# Side-chain edits in a nanobody directed at a bacterial monooxygenase

The site on this antibiotic biosynthesis monooxygenase from Gammaproteobacteria poses a mixed chemical problem. Exposed glycines, methionines and other nonpolar residues lie among lysine and arginines, across helices, strands and a loop. A binder must cover the nonpolar surface while accommodating the charges.

Target: MAIGMIARIKIQEGKNDEFEAVFKKLEAAVAENEDGCNFYSCHRTEDPNVYVVLEQYKDGDAMAAHGKSDHFRTFGREMGAFMDGRPDLEQLTSIS

Starting nanobody: EVQLVESGGGLVQAGGSLRLSCVASGITLDGPETAWYRQPPGNERDWVATIYYGFPHYADSVKGRFTVSRDNAKNTLYLQMNSLEPEDTATYYCWDRLHQIWGQGTLVTVSS

Backbone model:
Amino acid sequence: MAIGMIARIKIQEGKNDEFEAVFKKLEAAVAENEDGCNFYSCHRTEDPNVYVVLEQYKDGDAMAAHGKSDHFRTFGREMGAFMDGRPDLEQLTSIS
Amino acid sequence: EVQLVESGGGLVQAGGSLRLSCVASGITLDGPETAWYRQPPGNERDWVATIYYGFPHYADSVKGRFTVSRDNAKNTLYLQMNSLEPEDTATYYCWDRLHQIWGQGTLVTVSS
């Protein structure tokens, strides 16, 4: 069964353009390099300082590989400069 | 057998230090989050500190006093606790998000 993840990311006020620019690079790198990631997409919410990332990995090994990847280490560090605290995570299991 | 085992708890005077360890077996601590929680006597379990994909985060009540770290070679999560206060008295639990498992806990008692 696939593993879903909802990540809610709070950002520092006024950092939207910078955060979104880095996240678009990360999304592209995930799509190009992570065969085990089914989708990885960042969304704006009604709170302008909160983003939601919708993620799905084919298994736990794929999720671990995402965190170890050079692109996640690079862009994760860059977007960390615009974040306000730890992401709020909700882990899910697919029904099929 | 998959398990998380905490150790390093004990009785310490206020202002003292302790280092907690959480050793994983049967799994590797390389998922999105491995964390420390604590349950004070008669209260709910509260988040303390997290390694999120290698990045440390802390509850406000412990910032500057506690340090979370991970030793990949030993498959072990650590919590260094300095400047302990009586309010830090709790059973401390290790938790791994990917496998959704808890350790059995280690008791920390801070006396005044």
């Amino acid at each position: 069964m696939a593993i879903g993840m909802i990540a809610r990311i709070k950002i520092q006020e006024g950092k939207n353009d910078e955060f979104e620019a880095v996240f678009k690079k990360l999304e592209a790198a995930v799509a190009e390099n992570e065969d085990g990631c089914n989708f990885y997409s960042c969304h704006r919410t009604e709170d302008p300082n909160v983003y939601v990332v919708l993620e799905q990995y084919k298994d736990g090994d794929a999720m671990a590989a995402h965190g170890k990847s050079d692109h996640f280490r690079t862009f994760g560090r860059e977007m960390g400069a615009f974040m306000d605290g730890r992401p709020d995570l909700e882990q899910l299991t697919s029904i099929s | 057998e998959v398990q998380l085992v905490e150790s390093g708890g004990g009785l310490v005077q206020a202002g003292g230090s302790l280092r907690l360890s959480c050793v994983a077996s049967g799994i590797t601590l390389d998922g999105p989050e491995t964390a420390w929680y604590r349950q004070p006597p008669g209260n709910e379990r509260d988040w303390v500190a997290t390694i999120y994909y290698g990045f440390p985060h802390y509850a406000d009540s412990v910032k500057g006093r506690f340090t979370v770290s991970r030793d990949n070679a030993k498959n072990t999560l650590y919590l260094q606790m300095n400047s302990l206060e009586p309010e830090d008295t709790a059973t401390y639990y290790c938790w791994d998000r990917l496998h959704q498992i808890w350790g059995q806990g280690t008791l920390v008692t801070v006396s005044s």

All structures and binding outcomes here come from computational prediction, not measurement. Numbering runs sequentially along each chain, without an antibody scheme. Edits are always to the binder, and each design is compared with the running best, initially the starting nanobody.

## E33→F/L98→S

This design is predicted to bind far worse. Originally, E33 in CDR1 forms a salt bridge with target R86, while L98 in CDR3 rests against target G60 and makes a backbone hydrogen bond to target Q91. The edits remove both a charge and nonpolar bulk, but without a reliable pose neither can be singled out.

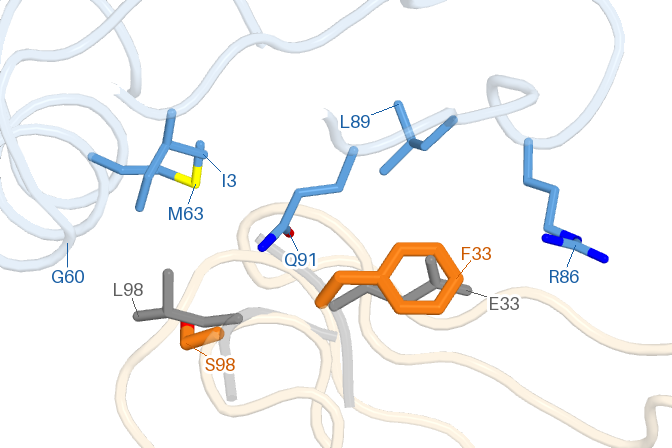
E33→F/L98→S overlaid on the earlier pose near target G60, R86 and Q91, with old side chains gray, new ones orange and target residues blue. Each close-up shows one of several predicted models, with close polar atoms joined by dashes; a bond that most other predictions lack is treated as absent in the text.

## R97→Q

Alone, this CDR3 edit scores far below the running best. R97 lies along target L89 and hydrogen-bonds to its backbone. The shorter, neutral glutamine may be unable to replace that contact in this background, although the variant's placement is too uncertain to tell.

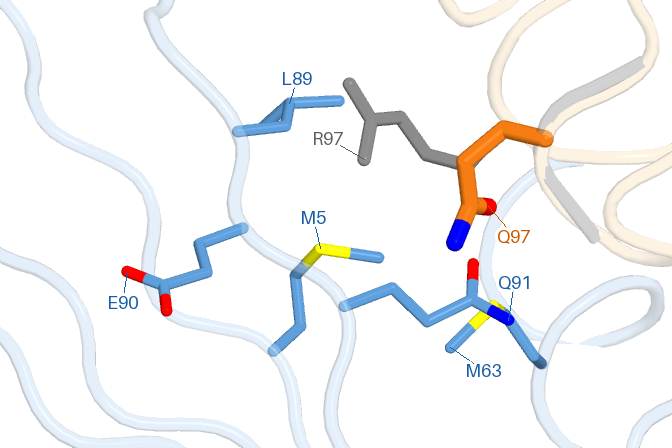
R97→Q overlaid on the earlier pose near target L89 and Q91.

## Y52→F/R97→N

The pair is predicted to bind worse. Y52 in CDR2 covers target P87 and L89. Phenylalanine keeps the ring without its hydroxyl, while asparagine lacks the reach of binder R97 toward target L89. No dependable pose emerges to separate these effects.

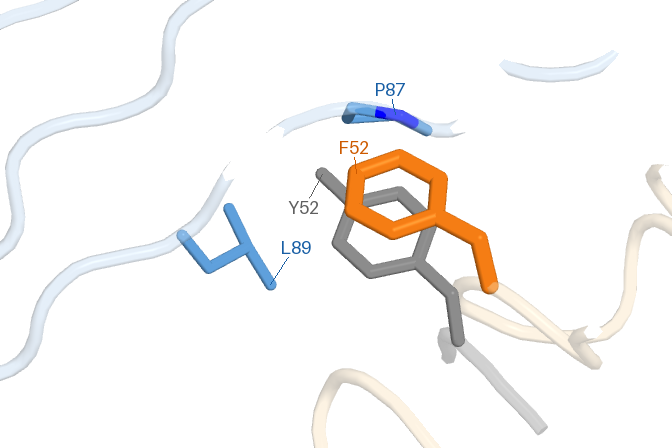
Y52→F beside target P87 and L89.

## R97→Y/L98→S/Q100→T

These CDR3 edits score far below the running best. Binder R97 and L98 normally engage the target strand at L89 and Q91, which binder Q100 only grazes. Disturbing that attachment is a plausible cause, but the new contacts cannot be modelled with confidence.

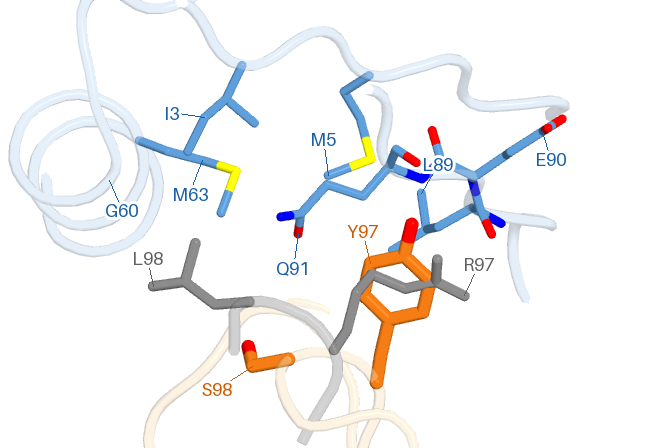
R97→Y/L98→S near target G60, L89 and Q91.

## H57→F

This design is predicted to bind better and becomes the running best. H57 in CDR2 touches target R86 and hydrogen-bonds to its backbone. Phenylalanine gives up that bond but spreads across target M83, G85, R86 and P87, suggesting that this loop rewards broad nonpolar coverage. Elsewhere, binder D30 gains contact with target A64, and binder E33 loses its salt bridge.

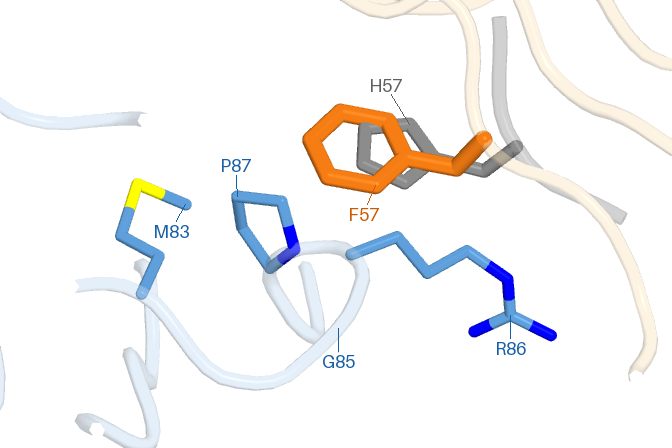
H57→F against target M83, G85, R86 and P87.

## Y52→I/F57→L/R97→Y

The combination scores far below the running best. Binder I52 still touches target P87 and L89, and binder Y97 hydrogen-bonds to the backbone of target L89 and Q91. However, binder L57 leaves target G85 and R86, and binder L98 loses its backbone bond. These losses may outweigh the gains, which include the restored salt bridge from binder E33.

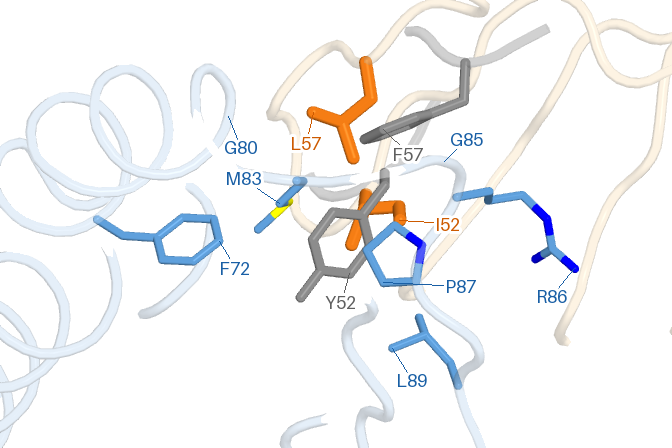
Y52→I/F57→L near target M83, G85, R86, P87 and L89.

## Y53→S/R97→L

Predicted binding is far worse. Y53 in CDR2 lies across target H66, G67 and F72, whereas serine reaches only F72, bonding to its backbone. Binder L97 touches target M5 and L89 but has no side-chain hydrogen-bond donor. The nanobody settles differently, perhaps because it has lost ring coverage, the strand bond or both.

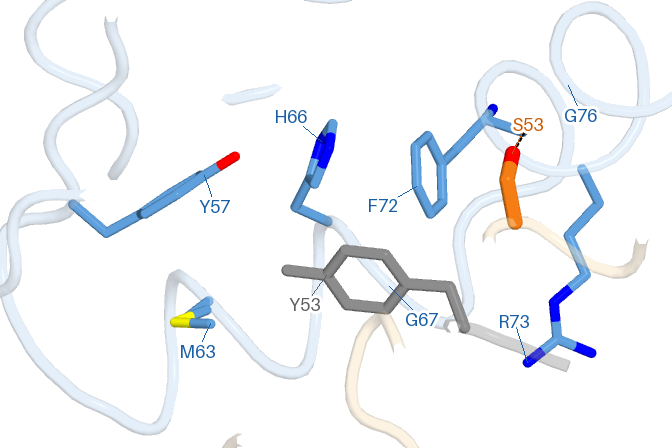
Y53→S near target H66, G67 and F72.

## P32→K

This CDR1 edit scores far below the running best. Proline nestles against target M5 and M63. Lysine instead touches target F72 and forms a salt bridge with target E55, while the binder moves and its D30 loses the bridge to target K68. A long, charged side chain appears ill suited to this methionine patch, even with an acidic partner available.

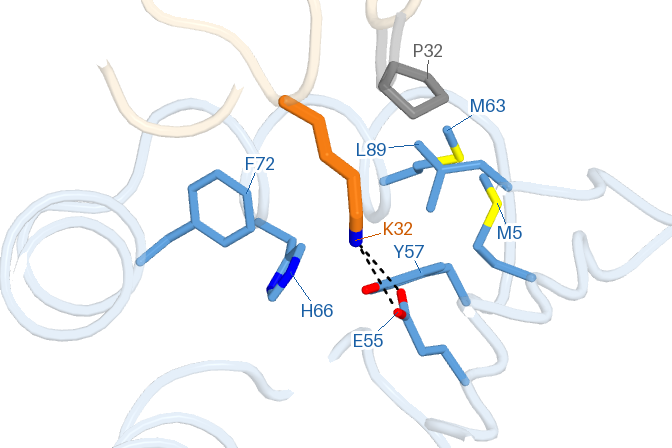
P32→K among target M5, E55, M63 and F72.

## T50→I/Y53→W

These CDR2 edits score level with the running best and are not kept. Isoleucine presses against target R86, which threonine only brushes, and tryptophan adds target M63 to the tyrosine's contacts. Binder E33 and Y37 also engage target R86. The larger ring seems tolerated, but the contacts do not explain why nothing improves.

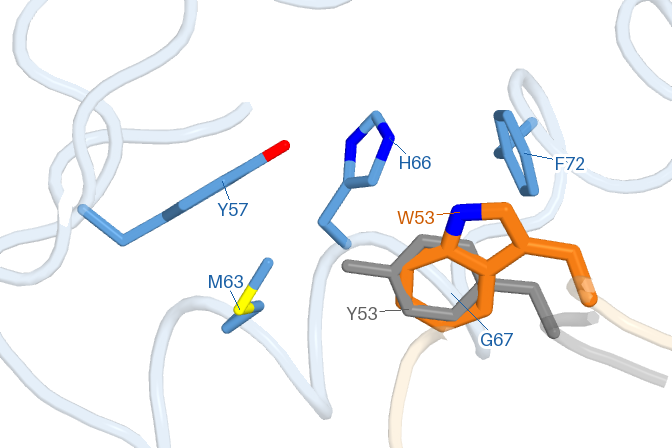
Y53→W near target M63, H66, G67 and F72.

## D30→N/L98→F/Q100→N

Predicted binding is essentially unchanged, so the running best stands. Binder F98 keeps the leucine's backbone bond and adds side-chain contact with target I3, M63 and Q91. In CDR1, neutral N30 forfeits the salt bridge to target K68, while binder N100 sits clear of the target. A gain and a loss may cancel.

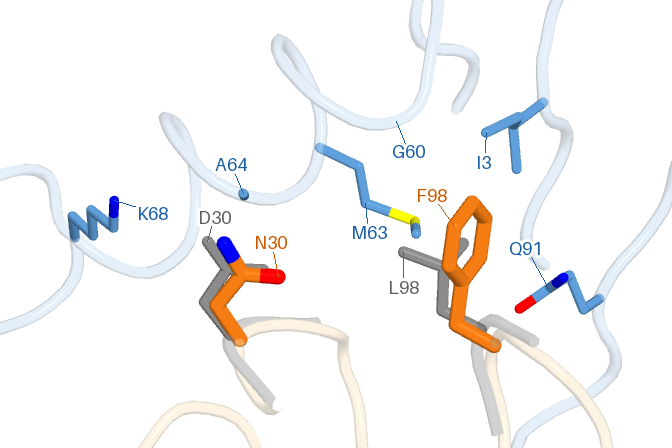
D30→N/L98→F near target I3, M63, K68 and Q91.

## E33→L/Y53→N/F55→P

This design is predicted to bind far worse. Binder E33 is only marginally engaged beforehand, but the CDR2 rings Y53 and F55 cover much of the target's helical surface from H66 to R77. Removing both could strip that surface of its partners, and proline may distort the loop. The modelled complex is too uncertain to confirm either.

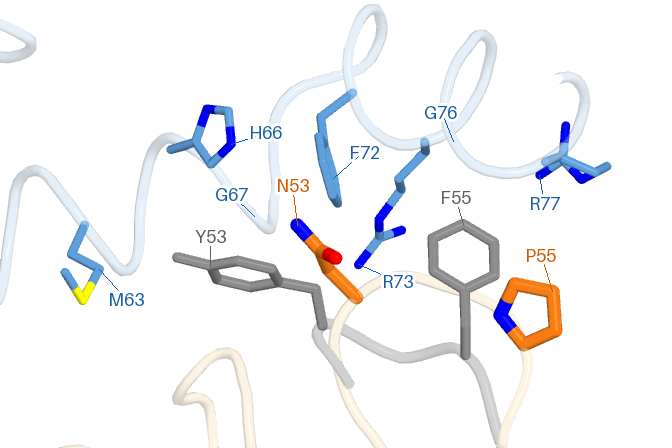
Y53→N/F55→P overlaid on the earlier pose near target H66, F72, G76 and R77.

## G54→D/F55→L/R97→Q

The result scores about even with the running best and is set aside. In CDR2, D54 forms salt bridges with target R73 and R77, where glycine makes no lasting contact. Binder L55 largely withdraws from the helix that phenylalanine covered, and binder Q97 touches target L89 without the backbone bond. The new charge pairs may offset these losses.

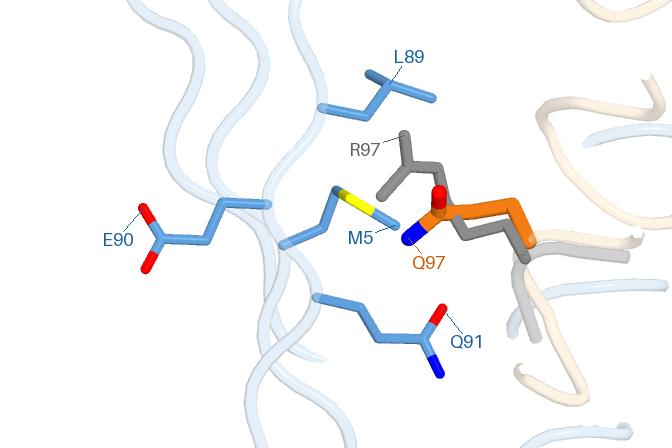
R97→Q near target M5, L89 and Q91.

## F55→I/F57→V

The pair scores below the running best. Binder I55 touches only target G80, abandoning F72, R73, G76 and R77, and binder V57 keeps target G85 and R86 but loses M83 and P87. These branched side chains probably cover too little, despite added bonds from binder E33 and Y37 to target R86.

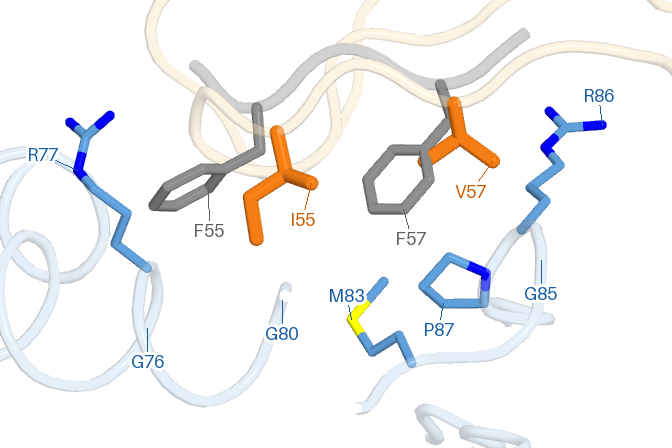
F55→I/F57→V near target G76, G80, M83, R86 and P87.

## P32→V/Y53→L/F55→M

This design is predicted to bind worse. Binder V32 trades the target methionines for G67 and F72, binder L53 moves from target H66 and G67 toward G76 and R77, and binder M55 reaches only target G80. Binder F57 also leaves target P87. All the replacements are nonpolar, suggesting that shape matters as well as hydrophobicity.

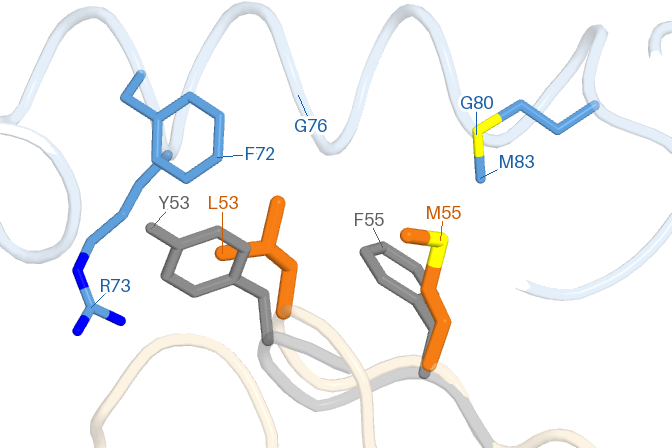
Y53→L/F55→M near target F72, G76 and G80, with the old binder overlaid on the new pose.

## T28→I/L98→F

This design scores above the running best and replaces it. Binder F98 lies against target I3, G60, M63 and Q91 while keeping the leucine's backbone bond, and binder E33 regains its bridge to target R86. Position 28 in CDR1 stays off the target before and after. The ring is therefore the likelier contributor, this time with binder D30 intact, although it is not tested alone.

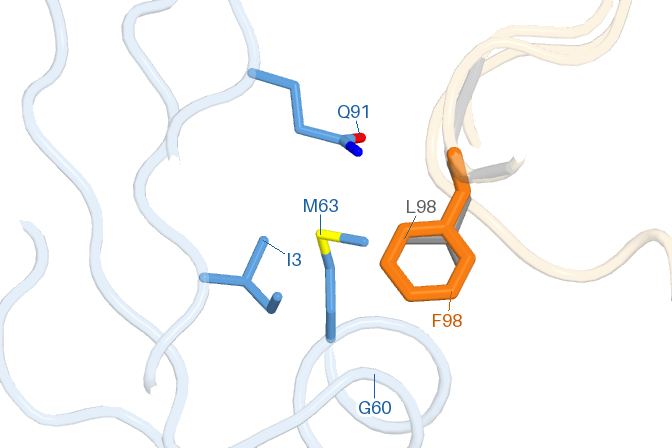
L98→F against target I3, G60, M63 and Q91.

## D30→L/Y52→R

Predicted binding is far worse. Leucine cannot reproduce the salt bridge from binder D30 to target K68. Arginine replaces binder Y52 amid nonpolar target F72, P87 and L89, bringing positive charge to an already basic site. Either could be costly, and no trustworthy pose distinguishes them.

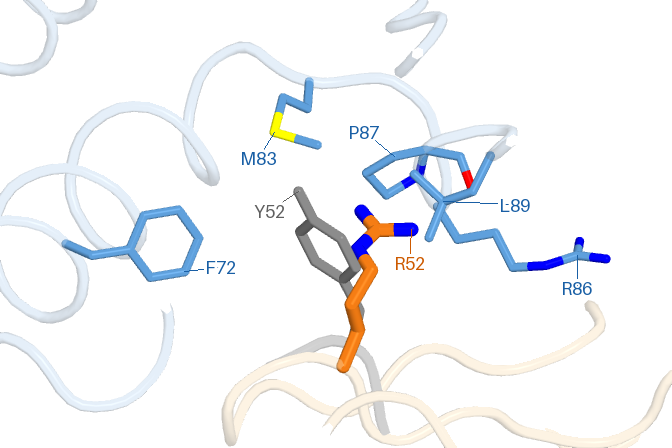
Y52→R overlaid on the earlier pose near target F72, R86, P87 and L89.

## G54→F/R97→Q/Q100→N

This design is predicted to bind better and becomes the running best. Where glycine offered no side chain, binder F54 covers target F72, R73, G76 and R77, and neighbouring binder F55 moves from target F72 toward G80. Binder Q97 stays against target L89, exchanging the arginine's backbone bond for a hydrogen bond to target Q91, while binder N100 remains uninvolved. The added ring plausibly drives the gain, though it is not isolated. Glutamine, so costly in the starting background, is accommodated here.

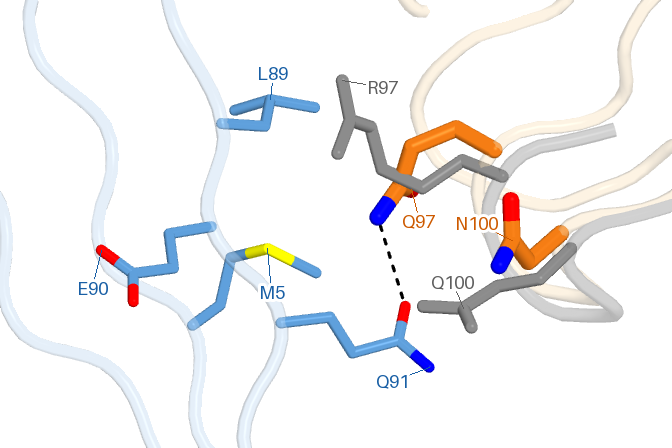
R97→Q/Q100→N near target L89 and Q91.

## The resulting nanobody

The best design overall carries T28→I/G54→F/H57→F/R97→Q/L98→F/Q100→N. It is predicted to bind far better than the start, with a confidently modelled interface.

Final sequence: EVQLVESGGGLVQAGGSLRLSCVASGIILDGPETAWYRQPPGNERDWVATIYYFFPFYADSVKGRFTVSRDNAKNTLYLQMNSLEPEDTATYYCWDQFHNIWGQGTLVTVSS

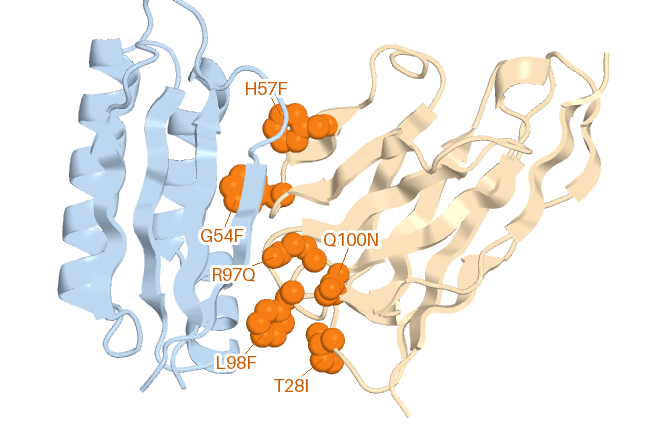
The final complex, with the target pale blue, the binder pale orange and side chains that differ from the start as orange spheres.

## What this target wants from a binder

The predictions favor an aromatic CDR2. Binder Y53, F54 and F55 cover the target's helical surface from G67 to G80, where glycines leave room for flat rings. Binder Y52 covers target M83, P87 and L89, and binder F57, the only improvement tested alone, lies over target G85 to P87.

On either side, they favor compact, nonpolar binder P32 near target M63, and binder F98 against target I3, G60 and M63, with its backbone bonded to target Q91. Binder position 97 appears to need a long polar side chain along the target strand, with glutamine suitable only in some backgrounds.

The favored design also retains acidic partners for the target's charges: binder D30 for target K68, and binder E33 for target R86, which binder Y37, W47 and T50 also surround.

The predictions argue against lysine at binder position 32 and, less directly because the edits came in groups, against arginine at 52, serine at 98 and smaller replacements for the CDR2 rings. A new salt bridge or hydrogen bond is not reliably expected to repay lost nonpolar coverage.